# Side-chain replacements in a minibinder against a putative pre-16S rRNA nuclease

The target is a putative pre-16S rRNA nuclease from Candidatus Aerophobetes.

Target sequence: MRVLSLDLGDKSIGLAVSDLSQTIAQGIGQMRWSNSTLNESIDQIRKLLSQHEVKKIVVGLPKNMKGEEGWQAKKVRSFVRDLSARINIPIILFDERLSTAAAERVLKEAKVSFSKRKKVRDKLAATVILQNYLDSQKYLKDNPLDSFL

Starting binder sequence: DEEEELEEEEEELEAVIEILKAMIKIYKKIYKILLKKIKKIINENDPDDWSPEVVNRLAYLLGKAIDIEHLMKRRRRNIRIAQERIEEIRAAR

Computed backbone of the complex, before any changes:
């Protein structure tokens, strides 16, 4: 059973899929999307669900650092509503603030230039979101450092 | 005896703080290694031509660096909580 993540942008959807043990996220590219091509985009997602034996979808939900949702979050919720009407598997909204902001901090501390950080964000967002989701599930089950003292 | 229990608690908290400090020191070393690897991969590969293998390795390293950052923040917070409790115990004695 694999997990698929979607990073919904203005004109594209970033894609990543987990391995069978749900430990490692792997980017699988992007697809184009718009309101006028919504049905084609959903059909492509259905094909990915079958090809990768996906049983759960995680969609990044953008919030500001105060936890508030703006117009972009409303677009995500609308897309998820339309997708869920045509898909039989669970769709989880995952707050991307911590994973996106944390990735940006790490890249800044590694002294990666702004232009390269932008390209990392553009190419890796779905993968980073999925990896942080998978880690959060495993962290809850296996955290030996919390047991000492 | 309540006074003896407070003294024992203070000693236990001091030991916990030292262990947490040692763990943070190790995490900092791992974190610096992860940052160096991330920068090396990004510098050695043209962003316009990243292969799936490069993308996946970067995502993995970023995920691990984020995990280490979270663990360090948690340990620093736990140190502050333990220090505040020690101050309470010392004020009561």
């Amino acid at each position: 059973m694999r997990v698929l993540s979607l990073d919904l942008g203005d004109k594209s959807i970033g894609l990543a899929v987990s391995d069978l043990s749900q430990t490692i996220a792997q980017g699988i590219g992007q697809m184009r999307w718009s309101n006028s091509t919504l049905n084609e985009s959903i059909d492509q997602i259905r094909k990915l669900l079958s090809q990768h034996e996906v049983k759960k979808i995680v969609v990044g939900l953008p919030k500001n650092m105060k936890g508030e949702e703006g117009w972009q979050a409303k677009k995500v919720r609308s897309f998820v509503r339309d997708l869920s009407a045509r898909i039989n598997i669970p769709i989880i909204l995952f707050d991307e603030r911590l994973s996106t902001a944390a990735a940006e901090r790490v890249l800044k501390e590694a002294k990666v230039s702004f232009s390269k950080r932008k390209k990392v964000r553009d190419k890796l967002a779905a993968t980073v979101i999925l990896q942080n989701y998978l880690d959060s599930q495993k962290y809850l089950k296996d955290n030996p450092l919390d047991s000492f003292l | 005896d309540e006074e003896e229990e407070l003294e024992e608690e203070e000693e236990e908290l001091e030991a916990v703080i030292e262990i947490l400090k040692a763990m943070i020191k190790i995490y900092k070393k791992i974190y610096k290694i992860l940052l160096k690897k991330i920068k090396k991969i990004i510098n050695e590969n043209d962003p316009d031509d990243w292969s799936p293998e490069v993308v996946n390795r970067l995502a993995y390293l970023l995920g691990k660096a984020i995990d280490i950052e979270h663990l360090m923040k948690r340990r620093r917070r736990n140190i502050r909580i333990a220090q505040e409790r020690i101050e309470e115990i010392r004020a009561a004695r």

All structures and binding changes described here are computational predictions, not experimental observations.

## Candidate 1

Against the target, the A65I/I66M/L71F variant is predicted to perform worse than the starting design, our first baseline. In the binder's second helix, A65 originally rests on target V106, I66 rests on target A102 and A103, and L71 grazes target Y139. Larger side chains may crowd this face, but the variant cannot be placed reliably enough to tell.

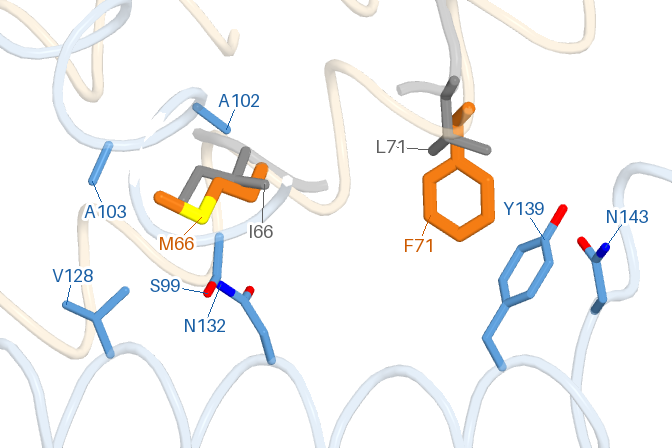
I66M and L71F overlaid on the earlier pose near target A102, A103 and Y139, with old side chains gray, new ones orange and target residues blue. Here and below, any dashes link polar atoms that lie close in one sampled model; the text goes by what most predictions agree on, which may be fewer bonds.

## Candidate 2

The replacements under evaluation are R75Y and N78D, and the result is a tighter predicted binder, which becomes the baseline. Y75 gives up a salt bridge to target D146, while D78, at a previously idle position, hydrogen-bonds to target N143 and lies against target L145. These new contacts may outweigh the lost bridge.

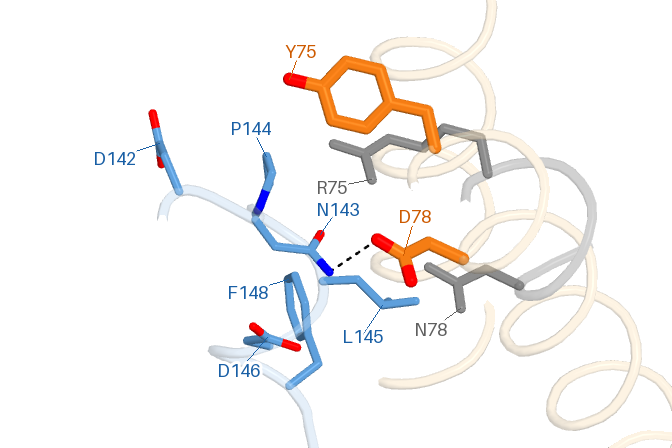
R75Y and N78D beside target N143, L145 and D146.

## Candidate 3

For V55I, N56R and A65E, the prediction is weakened binding, so the baseline stays. R56 loses asparagine's contact with target Q26 and its hydrogen bond to the backbone of target G27. I55 only brushes target L124, and E65 puts a charge against nonpolar target V106. The binder also shifts, making blame hard to assign.

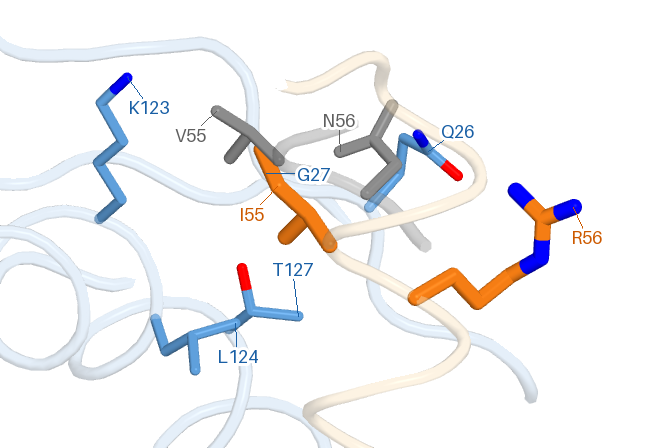
N56R and V55I near target Q26, G27 and L124.

## Candidate 4

Modeling suggests that with I42L and A65K the binder loses much of its affinity, and both are discarded. Baseline I42, in the first helix, nestles among target V112, K116 and V120. The variant has no dependable placement, though a long, charged lysine plausibly fits poorly where alanine meets target V106.

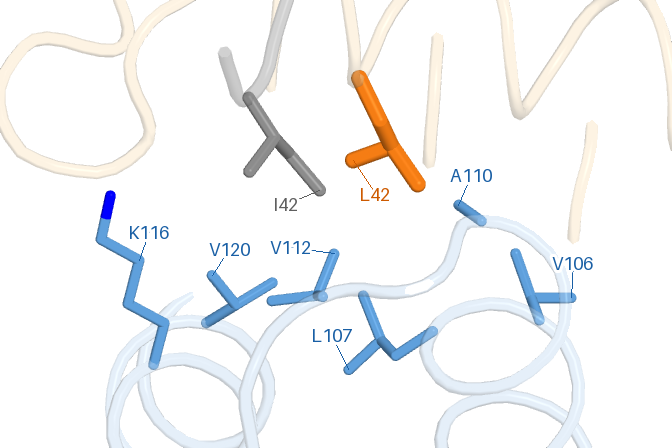
I42L with target V112, K116 and V120.

## Candidate 5

Together, G63A and R74Q make predicted binding stronger, and both are kept. A63 settles against target Q131, which glycine hardly reaches; alanine also generally stabilizes helices. Q74 surrenders a hydrogen bond to the backbone of target L140. Elsewhere, binder W50 gains contact with target L124.

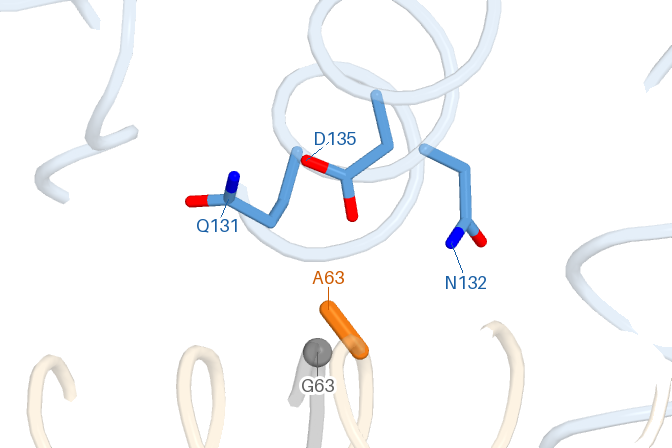
G63A facing target Q131, N132 and D135.

## Candidate 6

Against the target, the E9R/I42V variant is predicted to perform on par with the baseline and is not adopted. Unlike glutamate, R9 hydrogen-bonds to the backbone of target F148 and L149, while the shorter V42 loses target V120. A gain and a loss may cancel.

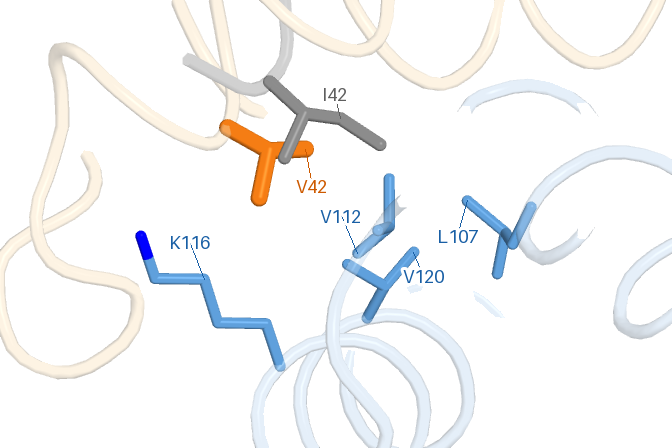
I42V near target V112, K116 and V120.

## Candidate 7

Here L35F, Y60E and Y75H are evaluated, giving a far looser predicted binder that is set aside. In the baseline, L35 sits against target V106, E109 and A110, Y60 against target I24, and Y75 against target P144. Extra bulk at 35 or charge at 60 could spoil this packing, but no trustworthy structure shows the cause.

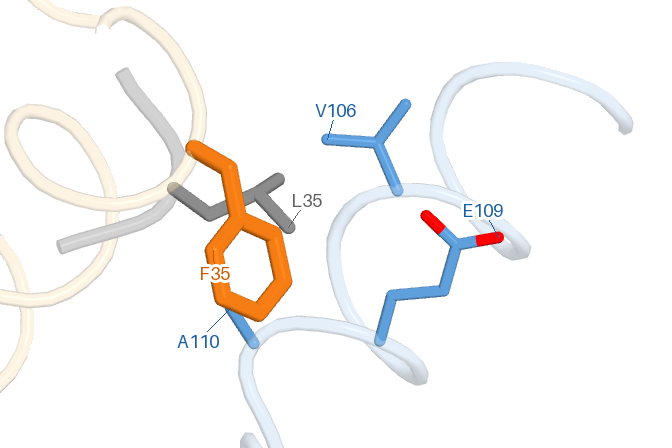
L35F with target V106, E109 and A110.

## Candidate 8

For E9R, K39S and V55L, the prediction is improved binding, and all three enter the baseline. R9 again reaches the backbone of target F148 and L149. S39 exchanges lysine's contact with target K111 for a hydrogen bond to the backbone of target A110. L55 keeps target L124 and adds target K123.

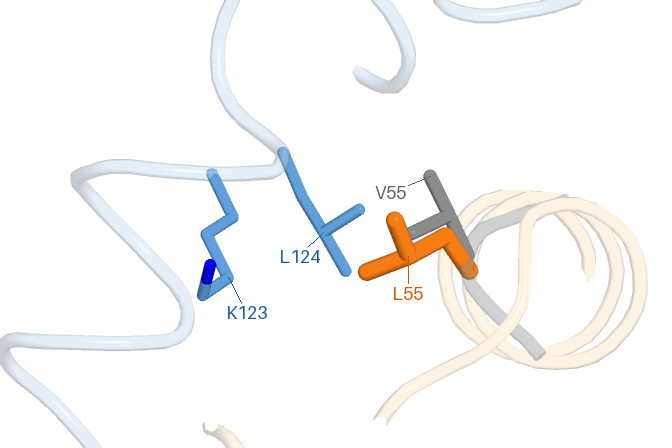
V55L beside target K123 and L124.

## Candidate 9

Modeling suggests that V16F, I38K and Q74V cost the binder much of its affinity, so none is kept. F16 adds target L149 to its neighbors, K38 forms a new salt bridge with target E109, and V74 skims target N143. However, the binder moves, separating its I19 and L20 from target L145 and its Y31 from target V106. Local gains apparently come at the expense of the wider fit.

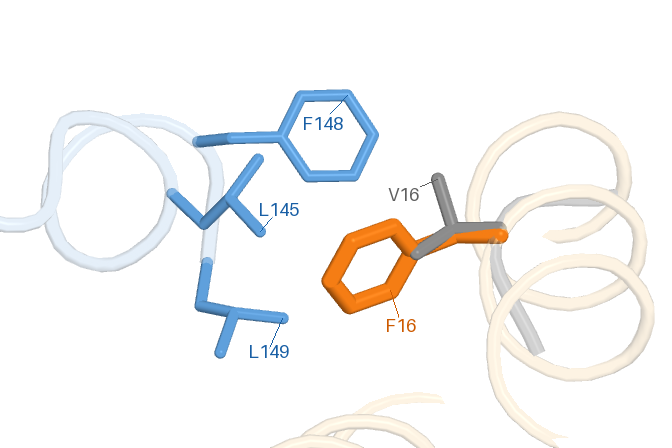
V16F near target L145, F148 and L149, with the old binder overlaid on the new pose.

## Candidate 10

D67L makes predicted binding stronger and is carried forward. The aspartate, midway along the second helix, hydrogen-bonds to target N132 but lies near the negative charge of target D135. Leucine instead fits against target D135, Y139 and L140. Relieved repulsion and added nonpolar contact probably repay the lost hydrogen bond.

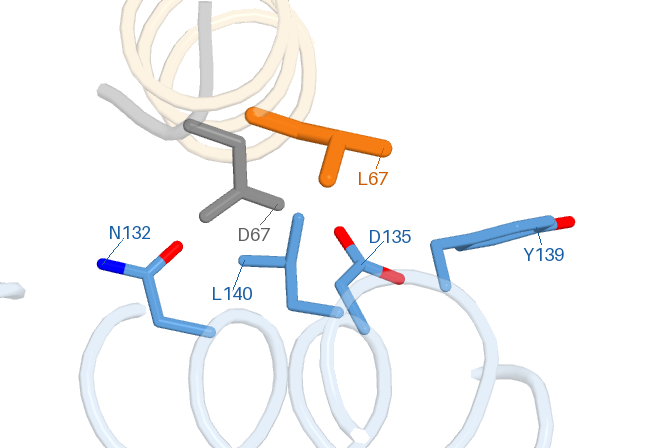
D67L among target N132, D135, Y139 and L140.

## Candidate 11

Against the target, the I66S/D78W variant is predicted to perform worse, leaving the baseline in place. W78 spreads over target N143, L145, D146 and L149, switching its hydrogen bond from target N143 to D146. Small, polar S66 scarcely reaches target A102, A103 and N132, which isoleucine covers. That lost packing is a plausible cause, though it is not isolated.

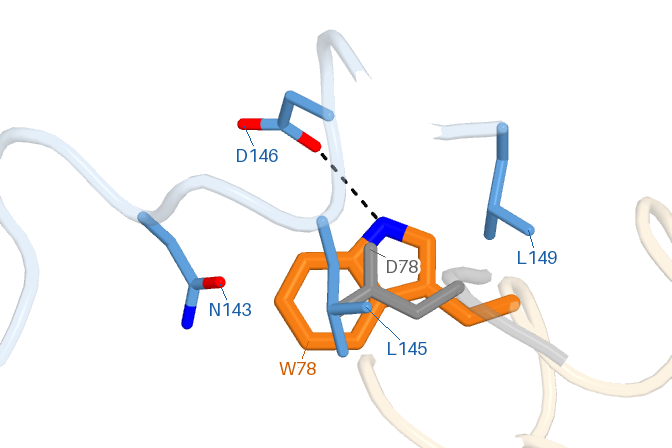
D78W beside target N143, L145, D146 and L149.

## Candidate 12

The set evaluated is S39V, I42D and L67H, and the resulting binder, predicted to be looser, is dropped. V39 leans more fully on target A110, D42 gains a salt bridge with target K116, and H67 hydrogen-bonds to target D135 but leaves target Y139 and L140. The new polar bonds seem a poor exchange for two hydrophobic side chains.

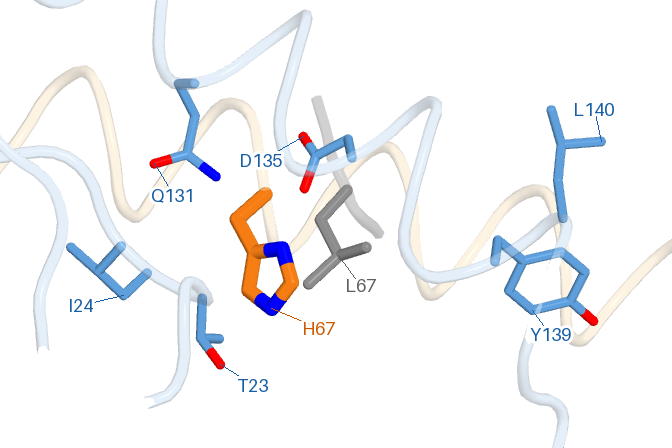
L67H with target I24, D135, Y139 and L140.

## Candidate 13

For L55V, predicted binding is essentially unchanged, and the baseline keeps leucine. Valine loses target K123 but still meets target L124. This reversal suggests that the gain in candidate 8 owes more to E9R, K39S or both than to V55L.

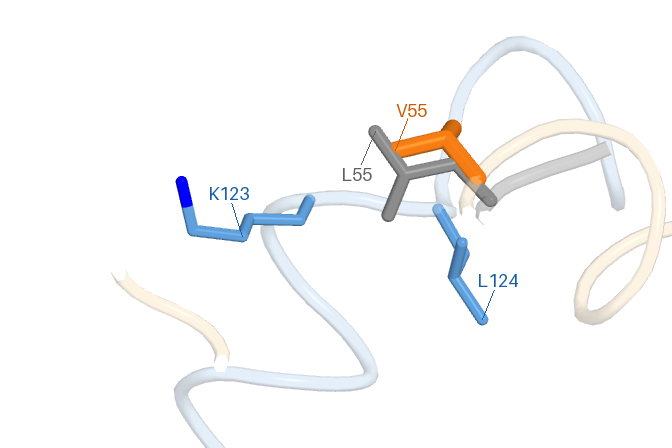
L55V beside target K123 and L124.

## Candidate 14

Modeling suggests that with W50F, L55I and E69R the binder gains affinity, setting a new baseline. In the binder's loop, F50 retains target V120 and trades target K119 and K123 for L124, a nonpolar partner suited to a phenyl ring. I55 also rests on target L124. The charge reversal at 69 moves a salt bridge from target R105 to E109, but either charge has a repelling neighbor, so its contribution is unclear.

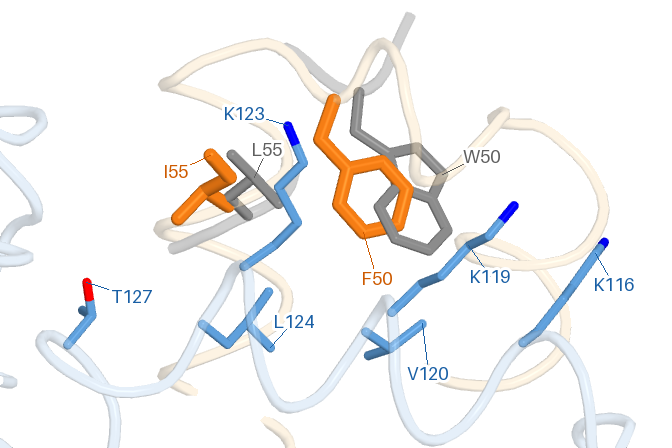
W50F and L55I near target K119, V120, K123 and L124.

## Candidate 15

Together, A59Y, L67M and D78W make predicted binding weaker, and the baseline stands. Bulky Y59 extends to target G27, while binder I55 loses target L124. M67, like histidine earlier, abandons target Y139 and L140 for T23 and I24, hinting that shape matters alongside hydrophobicity. W78 gains target P144 but loses target L149.

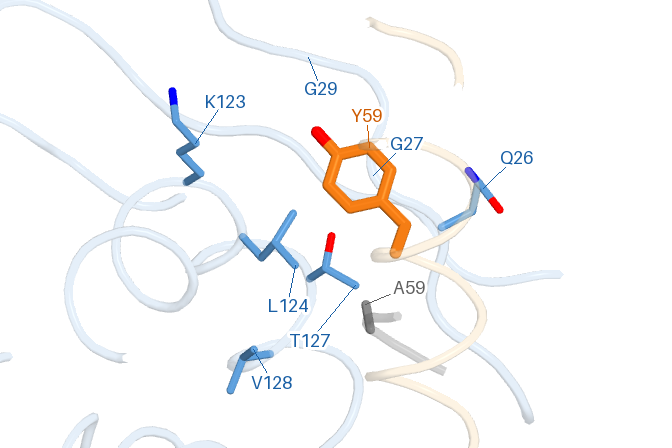
A59Y among target G27, L124 and T127.

## Candidate 16

Against the target, the E12Q/L20A/I81K variant is predicted to perform on par with the baseline, which is retained. Q12 loses a glancing contact with target F148, A20 largely withdraws from target L145, and K81 touches target L149 as isoleucine does. These positions appear tolerant, although opposing effects could be hidden.

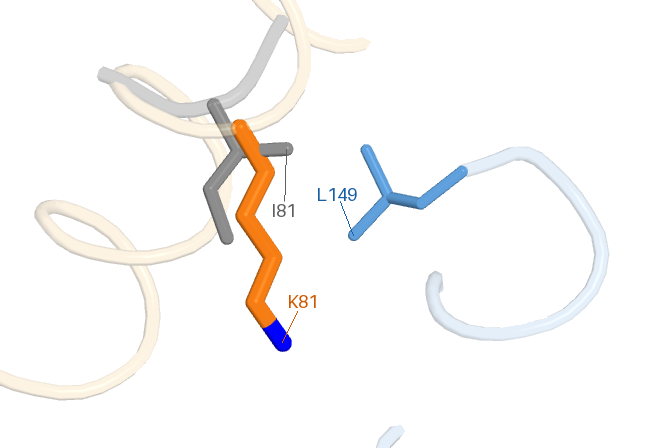
I81K beside target L149.

## The resulting design

The best design is candidate 14, predicted to bind far better than the start. It carries E9R, K39S, W50F, V55I, G63A, D67L, E69R, R74Q, R75Y and N78D.

Final binder sequence: DEEEELEEREEELEAVIEILKAMIKIYKKIYKILLKKISKIINENDPDDFSPEVINRLAYLLAKAILIRHLMKQYRRDIRIAQERIEEIRAAR

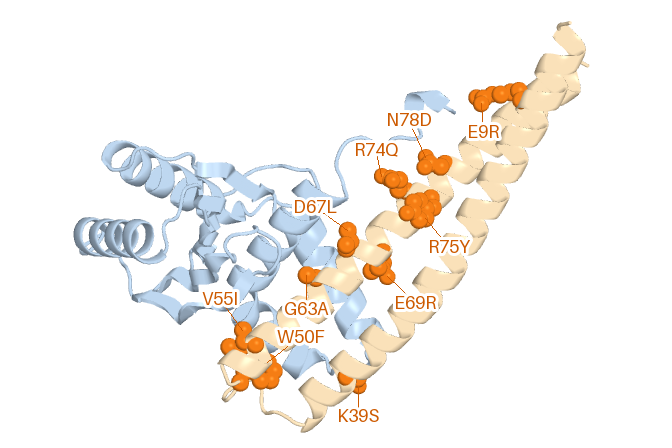
The final complex, with the target pale blue, the binder pale orange and side chains that differ from the start as orange spheres.

## What this target wants from a binder

The predictions favor well-fitted nonpolar side chains along the target's helices. Binder Y31, L35, L62 and I66 cover the surface around target A103 and V106, while binder I42, F50, I55 and L58 cover target V120 and L124. The clearest single lesson is leucine rather than aspartate at binder position 67, facing target D135, Y139 and L140. At position 55, valine and leucine serve about equally.

Around this core, the favored design hydrogen-bonds to the target backbone through R9, S39 and N56, and to target N143 through D78. It keeps small alanines at 59, 63 and 65.

The predictions disfavor sets of replacements that enlarge binder A59 or A65, make I42 or I66 polar, replace L67, or put tryptophan at 78. None of these is tested alone, so each warning is provisional. Together, the results favor preserving nonpolar packing and the overall fit over adding salt bridges at their expense.